A Minibinder for Archaeal Elongation Factor 1-beta

A phenylalanine, carried on a loop, was the landmark of our site on archaeal elongation factor 1-beta. The rest of the site offered a methionine and aliphatic side chains on strands, a proline-bearing loop and a scattering of charges. Every structure and every binding outcome you will meet here was computed, and none was measured.

The target sequence: MADAAVKIRIMPDSPDTNLDEIESEARKIIERHKGKIAKVEQEPIAFGLKAVVLTFSIIENFNQDPLENELRKISHVSSAEIIDFRRISF

The starting binder, 94 residues long: PPPSPEEKLRRRRAREEIVKPVLLRFLREEVRRRNGGRPLSPELEERAAALAEAYASFFAPRVYPSGDEAERRIEAEIARHAPFFRRFIAAAAQ

Structure prediction before any mutation:
């Protein structure tokens, strides 16, 4: 059974939103879903707006929608969506 | 509850066909106003497009299937969030 490398982008709902708090909550949620965080970064989007981008490995057939829905419920998150999915060959 | 495959397709179509065009139109106008009414440079066009792309998914669940009504509803939703977008645009449009 193969793993996948997954990248999720999370957008804040305010210019004043503390991205570190979003990152902290997102790590907990992904780990609860058995994901292993590989990288977290704050990605500039435009006009000084930044997103939180998390790259993690997880079993390739994981339940994507429950994970995304939990991330969307983080305080001050406006959206959360998988932006890259790569199957990992063994 | 997670969206069905049909709902996901509806949201993707709404995102690309309705939300992104309407949101980009709003953002370009806001940038133009803050830029003294001048035509947008290619750099400003790219920034407006990036912001529209990033936030299209936030509005997509609020779109219903009918054309003109969907656009009017999305315009109203964007207007409710205009202060958020304006804070970023004002800072950048020195």
């Amino acid at each position: 059974m193969a793993d996948a490398a997954v990248k999720i982008r999370i957008m804040p709902d305010s210019p004043d939103t503390n991205l570190d708090e979003i990152e902290s909550e997102a790590r907990k949620i992904i780990e609860r879903h058995k994901g292993k965080i590989a990288k977290v970064e704050q990605e500039p989007i435009a006009f000084g707006l930044k997103a939180v981008v998390l790259t993690f490995s997880i079993i390739e057939n994981f339940n994507q929608d429950p994970l995304e829905n939990e991330l969307r419920k983080i305080s001050h998150v406006s959206s959360a969506e998988i932006i890259d999915f790569r199957r990992i060959s063994f | 509850p997670p969206p069905s495959p049909e709902e996901k397709l509806r949201r993707r179509r709404a995102r690309e066909e309705i939300v992104k065009p309407v949101l980009l139109r709003f953002l370009r106008e806001e940038v133009r106003r803050r830029n003294g009414g001048r035509p947008l440079s290619p750099e400003l066009e790219e920034r407006a497009a990036a912001l529209a792309e990033a936030y299209a998914s936030f509005f997509a669940p609020r779109v219903y299937p009918s054309g003109d009504e969907a656009e009017r509803r999305i315009e109203a939703e964007i207007a409710r969030h205009a202060p958020f977008f304006r804070r970023f645009i004002a800072a950048a449009a020195q």

In the starting model, binder residues V31, R47, L51, I89 and A92 gathered around that phenylalanine, the target's F47. The binder's second helix crossed target M11, and its third lay against target P15. Each step altered the best design so far, which I will call the incumbent, and only an improvement replaced it.

We began in the binder's second helix. Following A50V/S57H, the binder was predicted to hold the target less tightly than the starting design. A50 had grazed target I45 and A46, while S57 had hydrogen-bonded to target E81. The variant could not be placed reliably. Branched valine may have crowded its neighbours, or histidine may have spoiled the hydrogen bond, but the effects could not be separated.

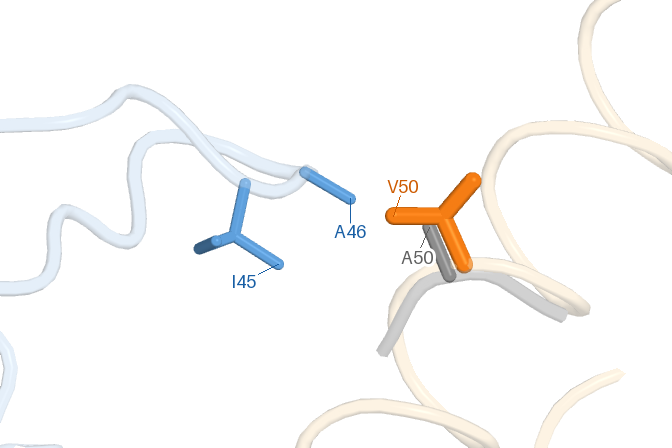
A50V beside target I45 and A46, with the old side chain in gray, the new one in orange and target residues in blue. Throughout, dashed lines are the polar contacts of just the one model drawn; the text follows the consensus of the predictions, so the two can differ.

Carrying P1S/A54W, the binder was expected to bind worse than the incumbent. P1, at the chain's tip, had only brushed target N69, whereas A54 in the second helix had rested on target M11. No dependable binding arrangement emerged. I would suspect tryptophan's bulk in a space that had held a methyl group, though it was never tried alone.

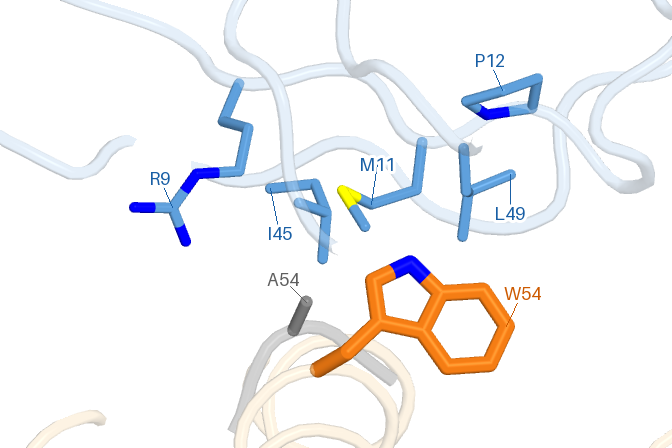
A54W among target R9, M11, P12, I45 and L49.

Predicted engagement of the target by the F88L variant intensified. In the binder's third helix, phenylalanine had lain against target P15 and L49; leucine kept those partners and also reached target F47. A smaller hydrophobic side chain plausibly fitted better between the two loops. This variant became the incumbent.

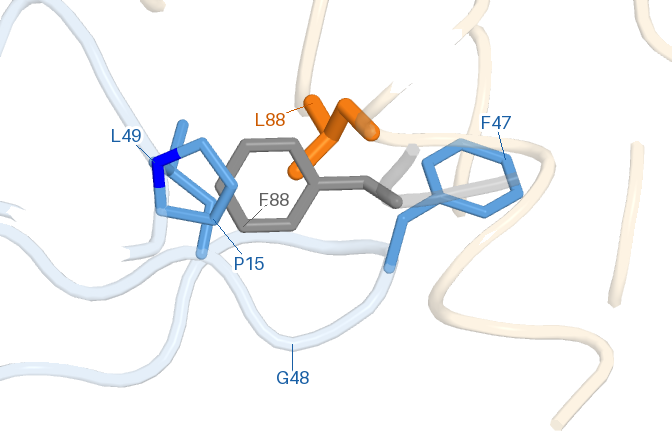
F88L with target P15, F47, G48 and L49.

Following L51F, the binder was predicted to bind far less tightly. Leucine in the second helix had nestled against target F47, and with phenylalanine there the complex had no convincing arrangement. Aromatic rings often pair well, but they need room, and this spot probably lacked it.

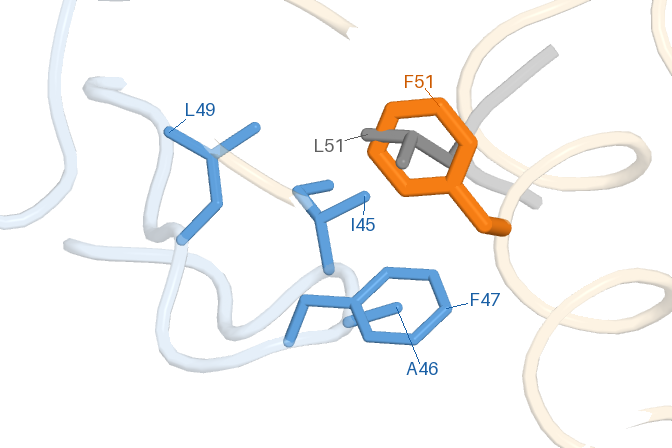
L51F near target I45, A46, F47 and L49.

Carrying F84Y, the binder bound worse than the incumbent in the prediction. This third-helix phenylalanine had covered target D13, S14 and P15. Tyrosine retained D13 and hydrogen-bonded to the backbone of target P12. Elsewhere, binder Y55 gained a hydrogen bond to target S78, while binder L88 left target F47. The new polar contacts apparently did not repay the lost packing.

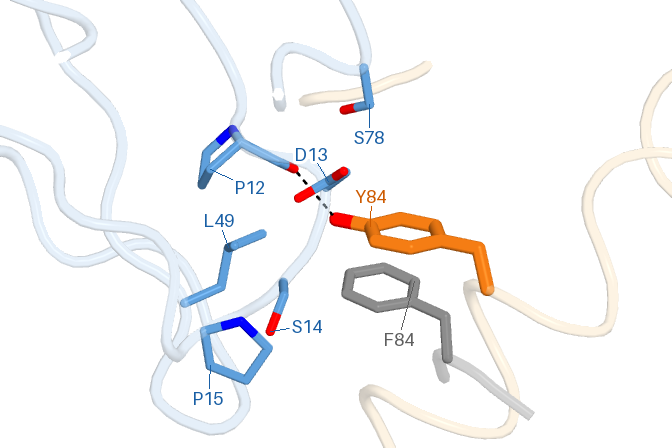
F84Y beside target P12, D13, S14 and P15.

Computed engagement by the I89Y variant waned sharply. Isoleucine in the binder's third helix had formed part of the wall around target F47, and the variant found no trustworthy placement. A long ring with a polar tip was perhaps more than that wall could accommodate.

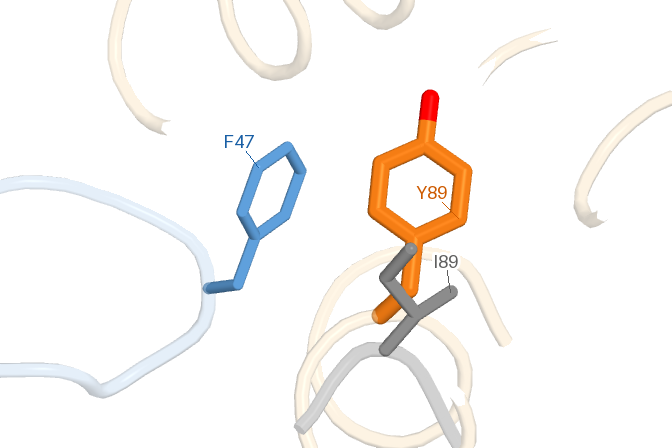
I89Y next to target F47.

Following L88V, the binder was expected to bind about as tightly as the incumbent, so leucine stayed. Valine preserved this third-helix position's contacts with target P15 and L49 but fell short of target F47. That suggested the earlier gain here owed more to replacing the bulky ring than to reaching F47.

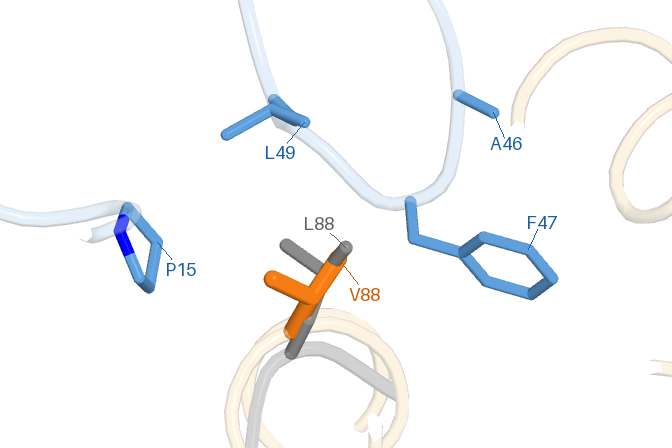
L88V with target P15, A46, F47 and L49.

Carrying P2A, the binder was predicted to bind much like the incumbent, and the change was set aside. In the binder's opening loop, proline and alanine alike merely skimmed target D65, so there was presumably little to gain or lose.

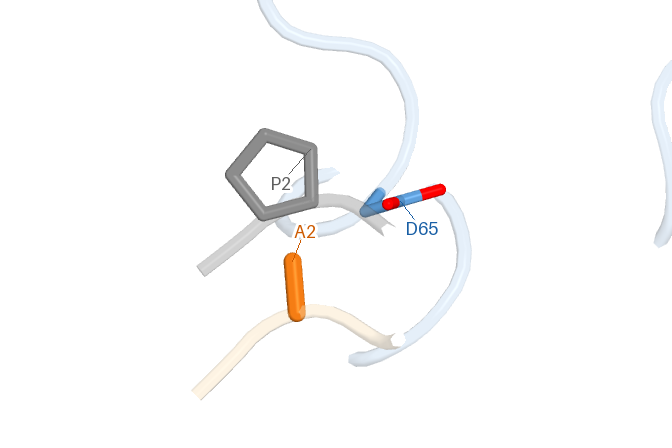
P2A near target D65.

Modelled engagement by the Y55L variant fell steeply. Tyrosine in the binder's second helix had pressed against target M11 and L49 and hydrogen-bonded to the backbone of target P12. With leucine, the binder's placement became uncertain. Leucine offered hydrophobicity, but it probably could not make up for the ring's reach and the hydroxyl.

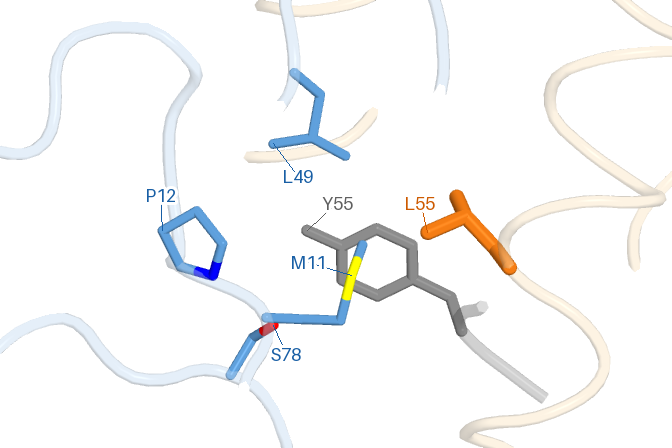
Y55L among target M11, P12, L49 and S78.

Following Y55W, the binder was predicted to grip the target far less tightly. Where tyrosine had met target M11, L49 and the P12 backbone, tryptophan gave no reliable complex to inspect. Aromatic character alone was evidently insufficient. Taken with leucine, this pointed to a need for tyrosine's particular shape, its hydroxyl, or both.

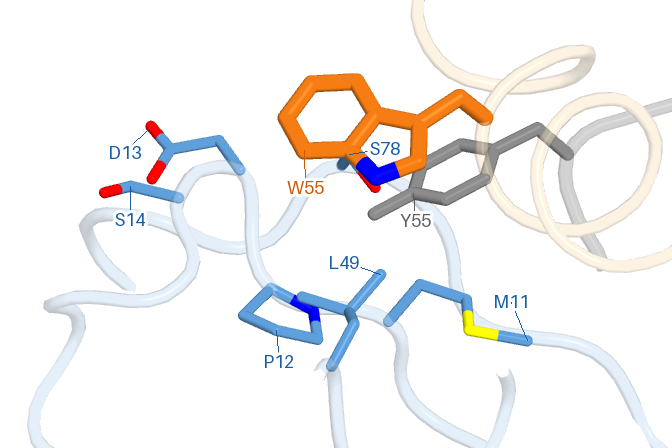
Y55W with target M11, P12, D13, S14, L49 and S78.

Carrying R15K/L51Y, the binder was computed to bind far worse than the incumbent. R15 in the first helix had made only glancing contact with target E81, while L51 had leaned on target F47. The variant could not be positioned with any assurance. Lysine preserved the charge, and phenylalanine alone had already fared badly at position 51, so the ring was the likelier cause.

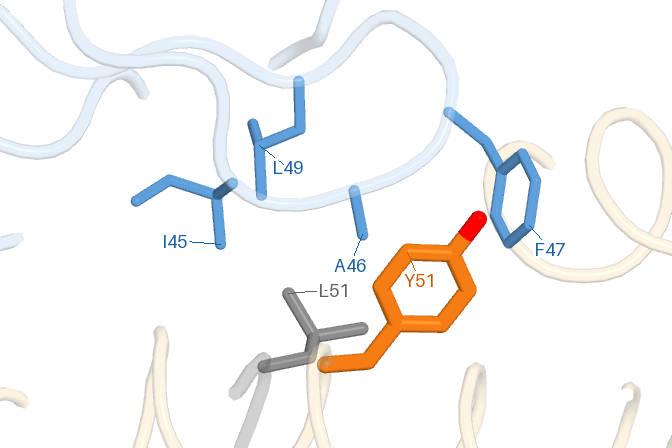
L51Y beside target I45, A46, F47 and L49.

Predicted engagement by the P61R variant intensified greatly, making it the incumbent. Proline in the binder's second helix had had no lasting contact with the target. Arginine lay along target R72 and E81 and formed a salt bridge with E81, despite the nearby positive charge of R72.

The whole binder also shifted. Its P5 and E6 settled onto target F85, and E6 paired with target R87. Meanwhile, binder Y55 and S57 lost their hydrogen bonds to target P12 and E81, respectively, and binder F58 came away from target S78. The benefit may therefore have come from the new seating as well as from the arginine's own salt bridge.

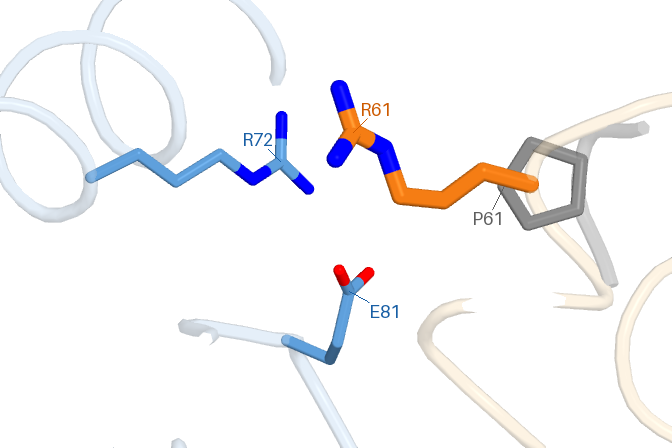
P61R with target R72 and E81, the old binder overlaid on the new pose.

Following S57P/A91R, the binder was predicted to bind more tightly, and both changes were carried forward. In the second helix, proline rested on target E81 as serine had. In the third, alanine had lacked a regular partner, whereas arginine lay against target P15 and formed a salt bridge with target D16. Binder E53 also paired with target R9, and binder Y55 met target S79. Reaching the acidic loop was an attractive explanation, but neither change was tested alone.

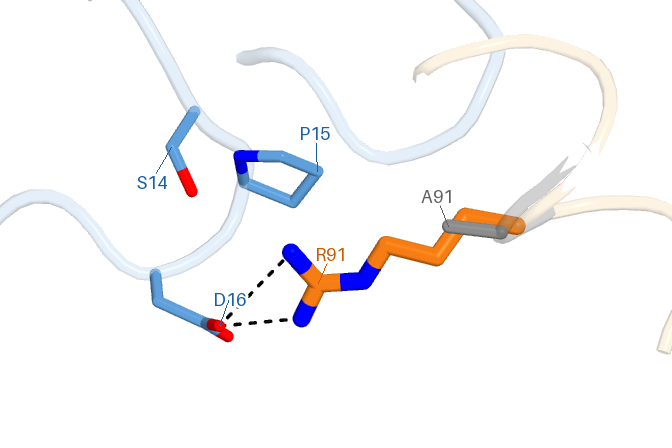
A91R beside target S14, P15 and D16.

Carrying R12W, the binder was expected to bind about as well as the incumbent, which stayed. Arginine in the first helix had made a salt bridge with target E81 and a hydrogen bond to the backbone of target I82; tryptophan made no persistent contact. Binder R61 took over the bond to I82, giving up its packing against target R72 and its bridge to E81. That rearrangement may have cushioned the loss, though the contacts did not fully explain the tie.

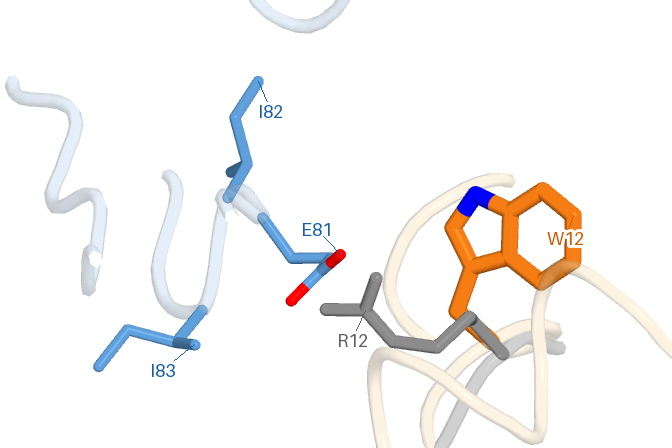
R12W near target E81, I82 and I83.

Computed engagement by the L51M/P57R variant waned severely. Both changes lay in the second helix. Methionine kept leucine's contact with target F47 and added I45 and A46, while arginine kept proline's contact with target E81 and added I83. Binder R12 gained a salt bridge to target E68 but lost its bond to target I82; binder Y55 gained target L49, and binder A54 left target M11. The longer side chains may have disturbed the seating, but these contacts did not clearly account for so large a fall.

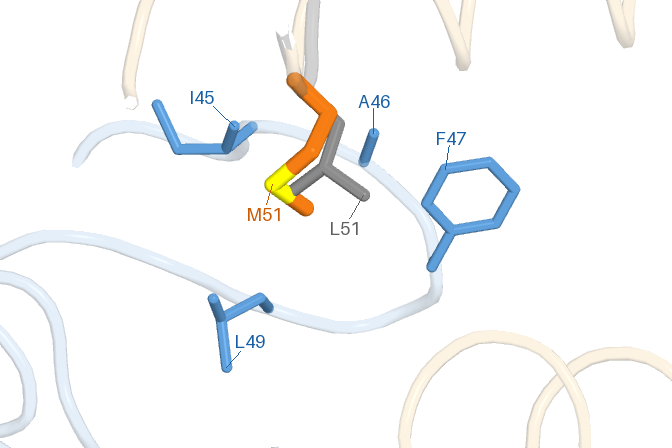
L51M among target I45, A46, F47 and L49.

Following L51Q, the binder was predicted to bind roughly as tightly as the incumbent, and leucine was retained. Glutamine lay against target F47 as leucine had, while binder Y55 picked up target L49 and binder L88 slipped off F47. A polar side chain of similar size was tolerated where rings had fared badly, suggesting that shape mattered more here than strict hydrophobicity.

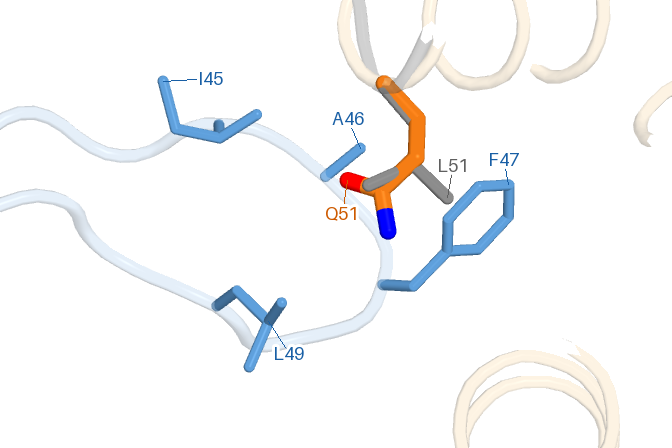
L51Q with target I45, A46, F47 and L49.

Carrying L9N, the binder was predicted to bind worse than the incumbent. Leucine in the first helix had rested on target D84; asparagine touched target F85 instead. The salt bridges from binder E6, R12 and E53 to target R87, E81 and R9, respectively, disappeared, although R12 found new partners in target Q64 and E68. Asparagine, polar and less comfortable in a helix, may have unsettled how this helix met the target.

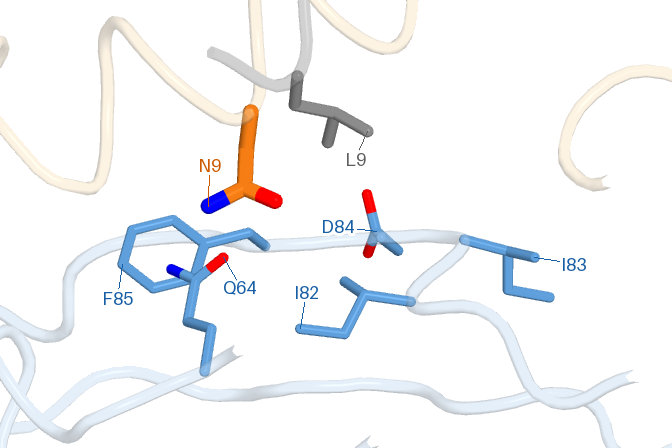
L9N near target Q64, I82, I83, D84 and F85.

The best design overall thus carried S57P/P61R/F88L/A91R. It was predicted to bind far better than the start, and its interface was modelled with confidence.

Its sequence: PPPSPEEKLRRRRAREEIVKPVLLRFLREEVRRRNGGRPLSPELEERAAALAEAYAPFFARRVYPSGDEAERRIEAEIARHAPFFRRLIARAAQ

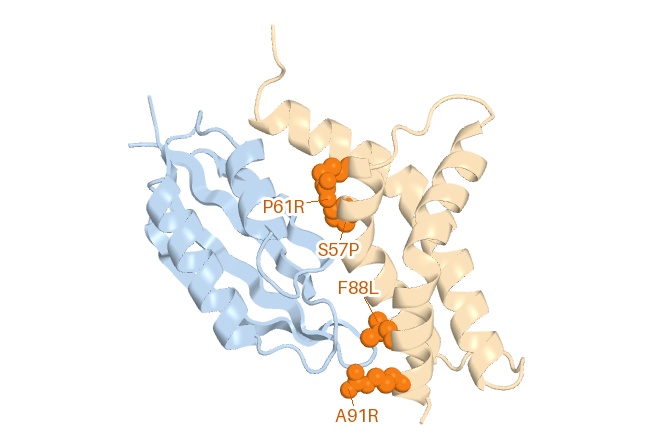
The whole final complex, with the target in pale blue, the binder in pale orange and the side chains that differ from the start as orange spheres.

So what did this target want from a binder? The predictions favored a close-fitting, largely aliphatic cradle for target F47, built from binder V31, R47, L51, L88, I89 and A92. Leucine or valine suited position 88, and leucine or glutamine suited position 51. Over target M11, they favored tyrosine at binder position 55 and probably a small residue at 54. Beside target D13, they preferred phenylalanine to tyrosine at binder position 84.

Around that core, they favored long, charged side chains that could reach opposite charges: above all binder R61 at target E81, and possibly binder R91 at target D16, which arrived together with P57. Leucine at binder position 9 was worth keeping, whereas positions 2 and 12 tolerated the changes tried. What the predictions advised against was an aromatic ring at binder position 51, 88 or 89, and replacing Y55 with either leucine or tryptophan.